Student: How can a small protein hold on to a site where exposed strand edges need hydrogen bonds, and greasy side chains lie among charged ones? That is the problem on this glutathione S-transferase from a flowering plant.

The target sequence is: MGVRVALHLKGVVDYDFLQERLGEKSQLLLESNPVYKKIPVLIHNHNPVCESMIIVEYADEAWAASGRAIRTADPYDRALHRFWAACIDDEVRVAPRSAAVKAETQEARAEAMEQSLAGLELLEESLAKLSKGRGFVGGDAMAYLDIALGCYLGWMKACETVIGHRFLDEEKTPLLVGWAERFCSHEAVKDWMPETDELLELAKVLQPKRKVSTAN

The starting minibinder, 66 residues long, is: MRIIIFELALDPNADYAESYLTDPQGRRVRVRVPYAELRRSGRETLSEIARRYIREGREDYIVLLR

The two are predicted to dock like this:
């Protein structure tokens, strides 16, 4: 979804959207990303661009003359936003999925949950400074870090449903809760945010066959 | 040049690709093209089939966007 959010912010609305099924990789995908054989991929002028946040930066550069800038103008702010996106990826993207989908024991689930919660609390503590008191990290408009984090909110909500525990909490992470609501309701985002029920069905396909222990 | 996005299928029962484009009247549309049609056509791209559906009036496959 981050790719379509970026294209919308750049005013790029004409494109083809191909859907790849789990376990069935098309020949075009294998040719377009031979290194990791993974989605998302953007093909522009016959050139494949791989990795969601690499594609987001590519779109900002390739359509620099149109729409709103996704990367901030200040080089230090750009570096800081990339730092947070890179450092928090495990806590925002990987750990919630590990806890809800991949954990084979209650201990593994609890460890992944603690990792995610700790990282989100660190991000919460920094958010006001990162956003400079505005609604998004990019200020009044969303930018690179908003997309990097916000595009996993649907998955995080699905993971919360599976686990029965919140990652974003109004008492511990009130700034992130407010930010998440603004991100999900944004005009560039709302049409691309996956439905929770769709993600829950997909999560069932991803879960291991062994049960996570409930004994305690 | 046409932009192509590959993403994960969220609906395992979806058997179509989508083309987002502007019709001859300047209206924004989404055209759904069955993968069977895309495979059968062989030489046509997704957007070429989508434009053909618009010309043929295949309204069951076409949704007007805002």
């Amino acid at each position: 979804m981050g790719v379509r959010v970026a294209l919308h912010l750049k005013g790029v609305v004409d494109y083809d959207f191909l859907q790849e099924r789990l376990g069935e990789k098309s020949q075009l995908l294998l040719e377009s990303n031979p290194v990791y054989k993974k989605i998302p991929v953007l093909i522009h002028n016959h050139n494949p661009v791989c990795e969601s946040m690499i594609i987001v930066e590519y779109a900002d550069e390739a359509w620099a003359a149109s729409g709103r800038a996704i990367r901030t103008a200040d080089p230090y702010d750009r570096a800081l936003h990339r730092f947070w996106a890179a450092c928090i990826d495990d806590e925002v993207r990987v750990a919630p999925r590990s806890a809800a989908v991949k954990a084979e024991t209650q201990e593994a689930r609890a460890e992944a949950m603690e990792q995610s919660l700790a990282g989100l609390e660190l991000l919460e503590e920094s958010l006001a400074k990162l956003s400079k008191g505005r609604g998004f990290v990019g200020g009044d408009a969303m930018a690179y870090l908003d997309i990097a984090l916000g595009c996993y909110l649907g998955w995080m909500k699905a993971c919360e449903t599976v686990i029965g525990h919140r990652f974003l909490d109004e008492e511990k992470t009130p700034l992130l809760v407010g930010w998440a609501e603004r991100f999900c309701s944004h005009e560039a985002v709302k049409d691309w945010m996956p439905e929770t029920d769709e993600l829950l069905e997909l999560a069932k396909v991803l879960q291991p066959k062994r049960k996570v222990s409930t004994a305690n | 040049m046409r932009i192509i996005i590959f993403e994960l299928a969220l609906d395992p029962n979806a058997d179509y690709a989508e083309s987002y484009l502007t019709d001859p009247q300047g209206r924004r549309v989404r055209v759904r093209v069955p993968y069977a049609e895309l495979r059968r056509s062989g030489r046509e791209t997704l957007s070429e089939i989508a434009r053909r559906y618009i010309r043929e009036g295949r309204e069951d496959y076409i949704v007007l966007l805002r």

Tutor: Its first strand pairs with the target's backbone along D16 to E20 and at V41 and I43, while its second pairs with target Y15 and F17. All structures here are computed, and each change in binding is a model's judgment of the interface, not a measurement.

Student: What happens in the first round, with F6W/N13I/L21V in the binder?

Tutor: It is predicted to be severely damaging. Binder F6, on the first strand, sits among target L18, L28, L29, V41 and I43, whereas N13 and L21 only graze the target. The model cannot place the variant reliably. Tryptophan may be too bulky, though that swap is not isolated.

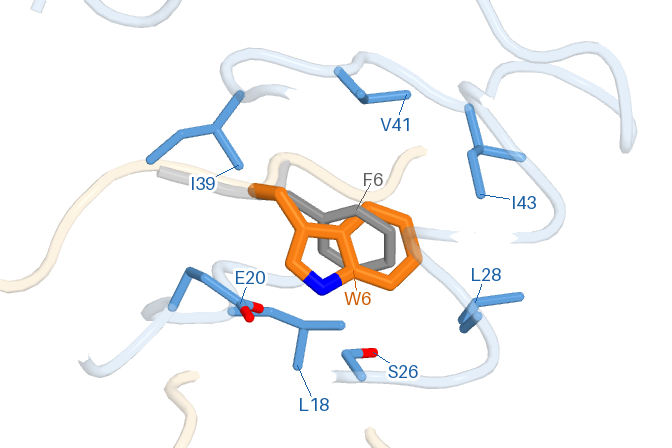
F6W is shown with the old side chain gray, the new one orange, and target residues including L18, L28 and V41 blue. The close-ups each come from a single predicted structure, whose polar contacts are dashed; the text follows the consensus of the predictions, so the two can differ.

Student: And I3L/P12H?

Tutor: That pair is predicted to be tolerated, with no real gain, so the start remains the running best. On the first strand, leucine keeps isoleucine's contacts with target Y15, L42 and W63 and adds L7 and H44. In the loop, histidine only skims target R21, as proline does.

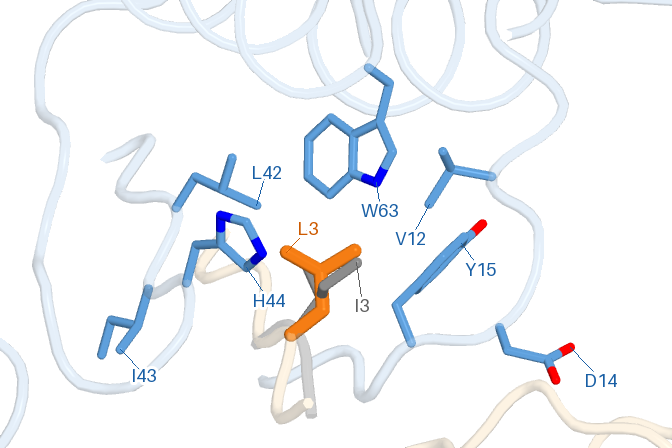
I3L is shown with target Y15, L42, H44 and W63.

Student: What about I5Q/S47R?

Tutor: This design is far less likely to bind, by the model. Binder I5 rests against target V3, R4, L7, Y15 and F17, while S47, on a helix, hardly reaches target D16. No dependable arrangement emerges afterward. Burying a polar amide in that largely greasy patch is a plausible cause.

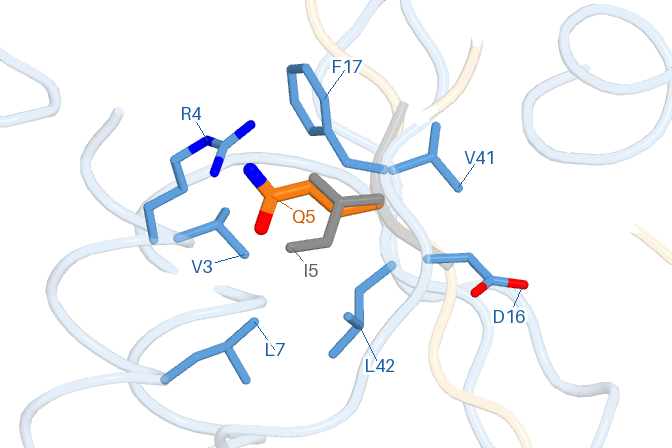
I5Q is shown with target V3, R4, L7 and F17.

Student: How does I3S/I5Y fare?

Tutor: It is expected to bind about as well as the start, and is not kept. Serine retains the backbone pairing with target D16 but gives up Y15, L42 and W63. Tyrosine holds target V3, R4 and F17, trading L7 and Y15 for P40. Either binder position 3 needs little bulk, or the new ring compensates.

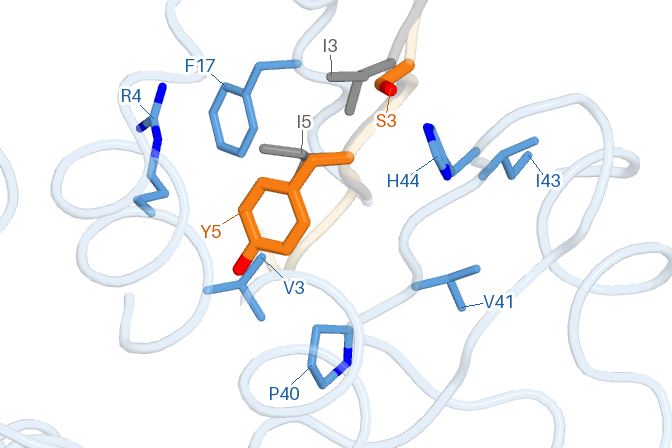
I3S/I5Y is shown with target V3, R4, F17 and P40.

Student: What does F6H/P12Y/E18M do?

Tutor: The result is expected to be a much weaker binder. Histidine gains a hydrogen bond to target E20 but loses phenylalanine's side-chain contact with V41 and I43. Binder Y12 newly reaches target L22, E201 and V205, and M18 keeps the glutamate's contacts with target F17. I infer that a more polar position 6 costs more than the additions repay.

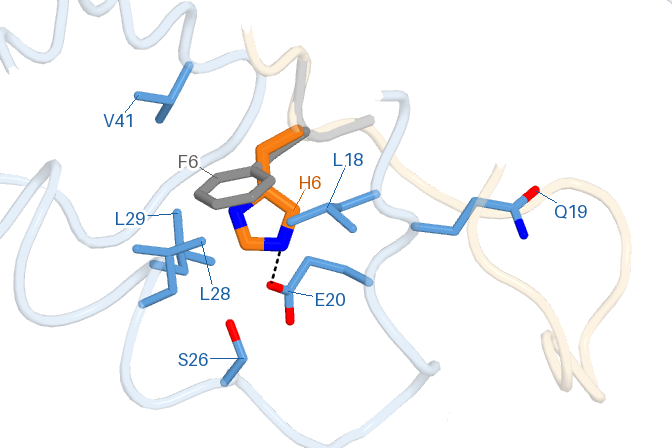
F6H is shown with target L18, E20, L28 and L29.

Student: And E7D/L8Q?

Tutor: This is predicted to be advantageous, and becomes the running best. The shorter aspartate preserves backbone pairing with target L18 and E20, drops a hydrogen bond to target M1, and meets P40 as well as F17. Just past the strand, glutamine keeps target L202 but loses L22 and I39. Aspartate may fit better, but neither swap can take sole credit.

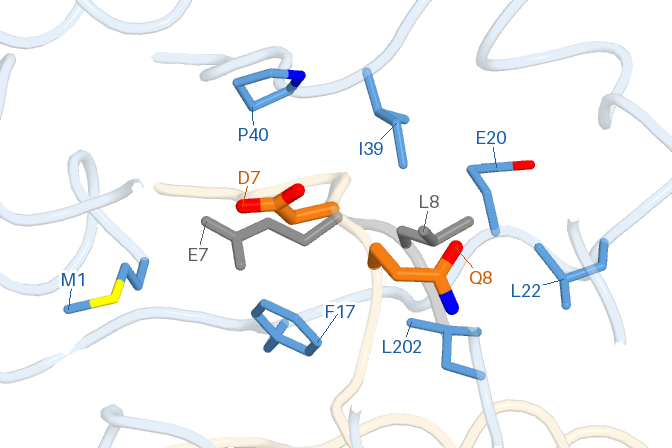
E7D/L8Q is shown with target F17, P40 and L202.

Student: What comes of adding M1Y/F6L/Q8L to that?

Tutor: It is expected to be a stronger binder, and all three swaps carry forward. Binder Y1 lies against target N45 and H46, where methionine had no stable contact in the preceding design. Binder L6 touches target L28 and V41 besides L18 and L29, and the restored L8 regains target L22. Better nonpolar packing could explain the gain.

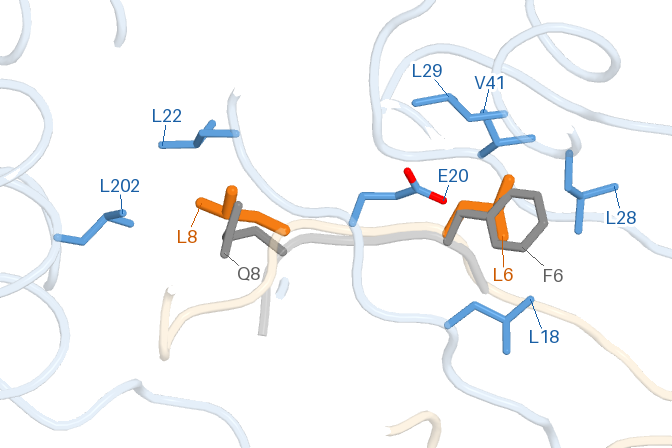
F6L/Q8L is shown with target L18, L22, L28, V41 and L202.

Student: How about L8R/S19N?

Tutor: By the model, binding becomes much less likely. Arginine leaves target L22 and L202 for I39, while asparagine, on the second strand, keeps serine's hydrogen bond to target D16. Placing a charge beside those leucines seems the likelier problem.

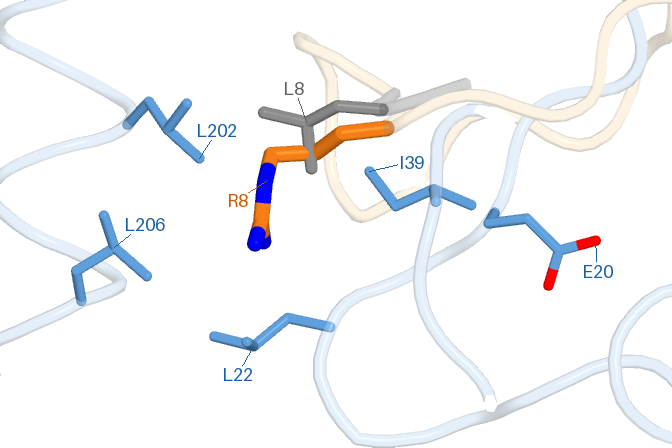
L8R is shown with target L22, I39 and L202.

Student: What happens with L6F/D7E?

Tutor: Restoring these starting residues is predicted to be damaging. Phenylalanine keeps leucine's partners and adds target I43, so more contact need not mean a better fit. Glutamate loses target P40, and binder E18 loses a salt bridge to target R4. The smaller pair appears to suit this stretch better.

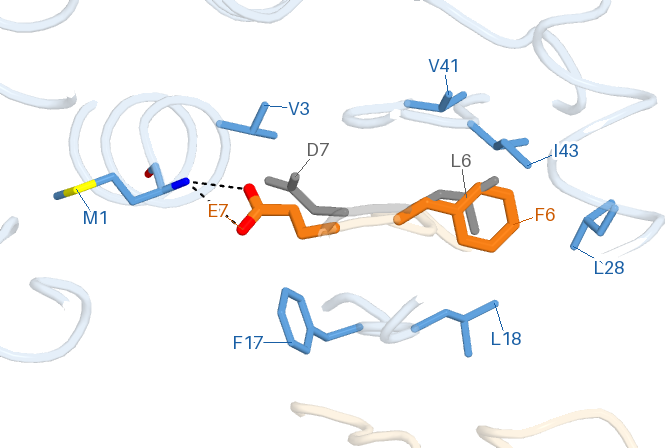
L6F/D7E is shown with target F17, L18, V41 and I43.

Student: And I3N/D7Y?

Tutor: That round is predicted to be strongly damaging. Asparagine stays beside target W63 but loses Y15, while tyrosine retains all of aspartate's contacts. The contacts do not explain so large a drop, especially since serine also lost Y15 in a tolerated design.

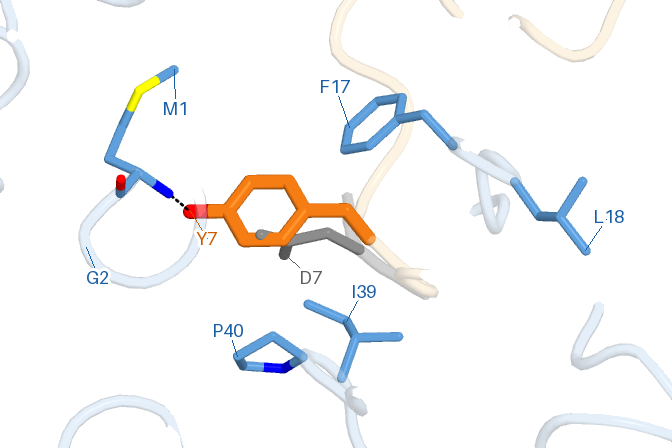
D7Y is shown with target M1, F17 and P40.

Student: What does R2T/A14R give?

Tutor: It is expected to give a weaker binder. Binder R2 forms a salt bridge with target D16 and a hydrogen bond to the backbone of Y15; threonine exchanges these for backbone bonds to target N45. In the loop, binder R14 adds contact with target Q19. The lost charge pair may contribute, but the swaps are not separated.

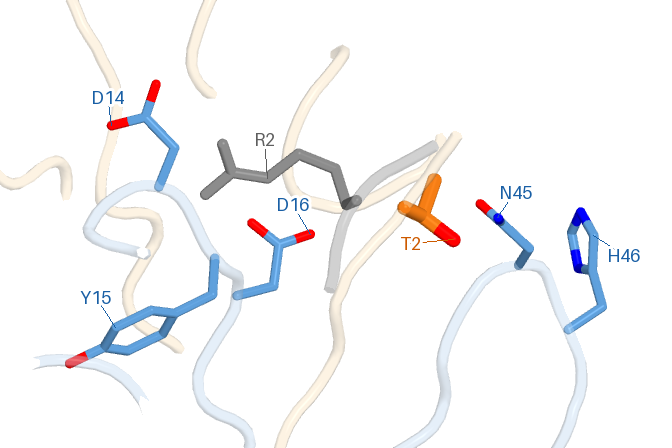
R2T is shown with target Y15, D16 and N45.

Student: How does Y1Q/L46V turn out?

Tutor: It is more likely to bind, by the model, and becomes the running best. Where tyrosine leans on target N45 and H46, glutamine hydrogen-bonds to H44 and W63, as an amide is well equipped to do. On the second helix, valine touches target D16 just as leucine does. Binder R2 also trades its hold on target Y15 and D16 for backbone bonds to N45, so that salt bridge is evidently dispensable. The rearranged terminus may explain the gain, though valine could share in it.

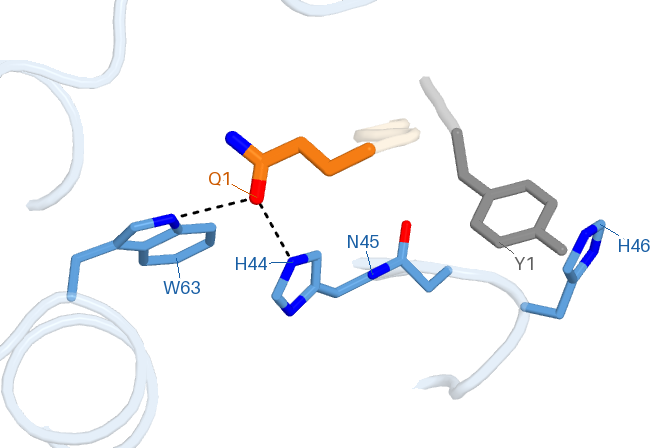
Y1Q is shown with target H44, N45, H46 and W63.

Student: What about I5V/L6F/A9V?

Tutor: Together they are predicted to be very damaging. The smaller V5 no longer reaches target L7, and F6 touches target E20 in place of I43. Binder V9 stays against target Q19, like alanine. Poorer filling of the hydrophobic patches is a reasonable inference.

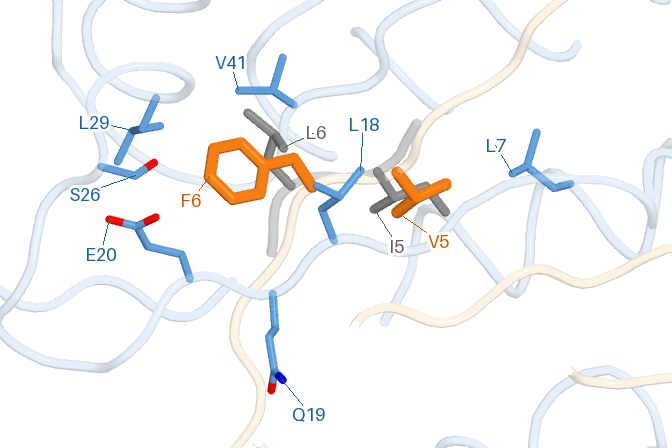
I5V/L6F is shown with target L7, L18, E20, L29 and V41.

Student: And R2T/S19Y?

Tutor: This is expected to be a far weaker binder. Threonine preserves arginine's backbone bonds to target N45. Tyrosine lies against target Y15 and D16 but loses serine's hydrogen bond to D16, and binder S47 loses its bond there too. That suggests a disturbed polar site, without clearing threonine.

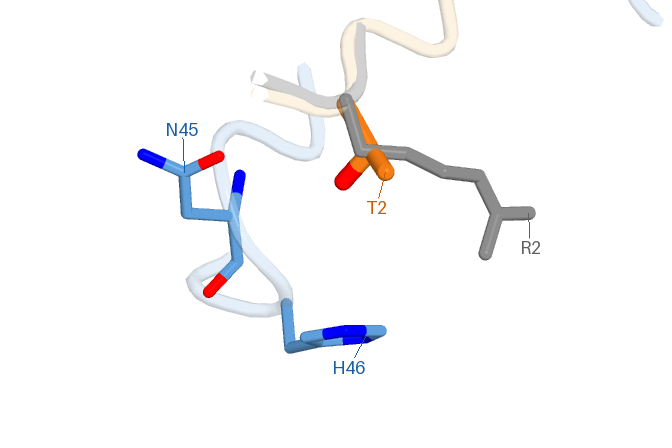
R2T is shown with target N45 and H46.

Student: What is the effect of L10R/S19N?

Tutor: The model makes this design less likely to bind. In the loop, arginine trades leucine's contact with target P194 for a salt bridge to E198. Asparagine still bonds to target D16, but binder S47 again lets go. A salt bridge competing with water may not repay those losses.

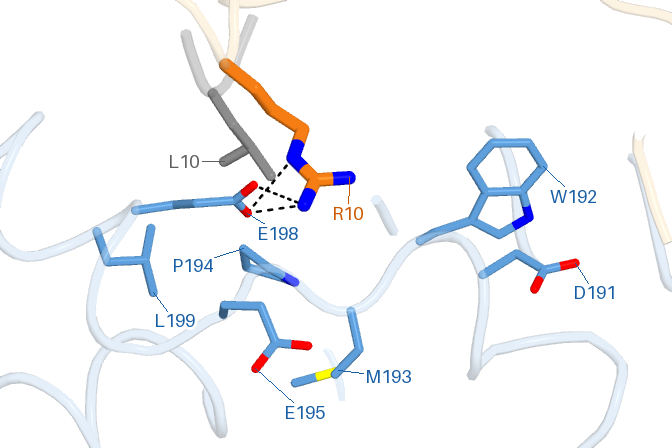
L10R is shown with target P194 and E198.

Student: And D7N/L10I?

Tutor: These swaps are predicted to be tolerated, leaving the running best unchanged. Asparagine keeps aspartate's backbone pairing and its contacts with target F17 and P40, suggesting that the charge is not essential. Isoleucine retains target P194 and adds E198.

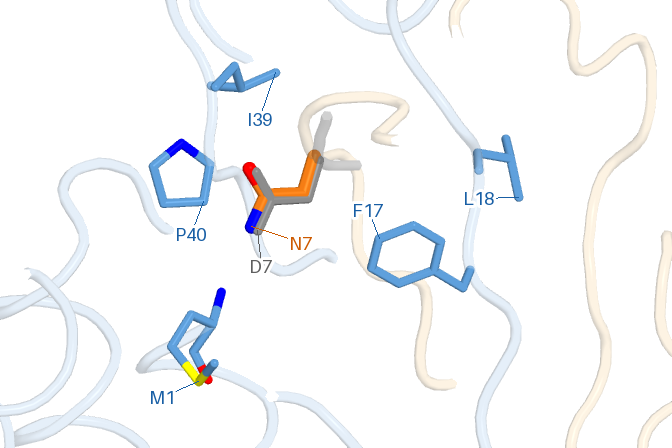
D7N is shown with target F17, L18 and P40.

Student: Which design is best overall?

Tutor: It carries M1Q/F6L/E7D/L46V relative to the start. It is expected to be a much stronger binder, and its interface is predicted with confidence.

Its sequence is: QRIIILDLALDPNADYAESYLTDPQGRRVRVRVPYAELRRSGRETVSEIARRYIREGREDYIVLLR

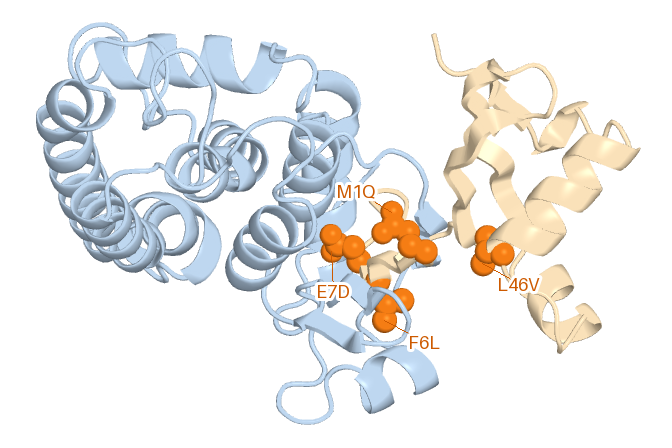
The final complex is shown with the target pale blue, the binder pale orange, and side chains that differ from the start as orange spheres.

Student: So what does this target want from a binder?

Tutor: The predictions favor a strand at binder positions 3 to 7 that pairs with the target's backbone on both sides. Its side-chain preferences are inferences, since every round combines swaps. Position 5 suits a substantial hydrophobic group against target V3 and F17: isoleucine, or tyrosine alongside I3S. Position 6 suits leucine among target L18, L28, L29 and V41, and position 7 a short aspartate or asparagine near target P40.

Around that strand, they favor binder Q1 bonding to target H44 and W63, a retained R2, an uncharged position 8, an aliphatic position 10, and a small serine at 19 facing target D16. They disfavor designs with glutamine or valine at 5, rings at 6, longer side chains at 7, arginine at 8 or 10, or more bulk at 19, even when those bring new contacts.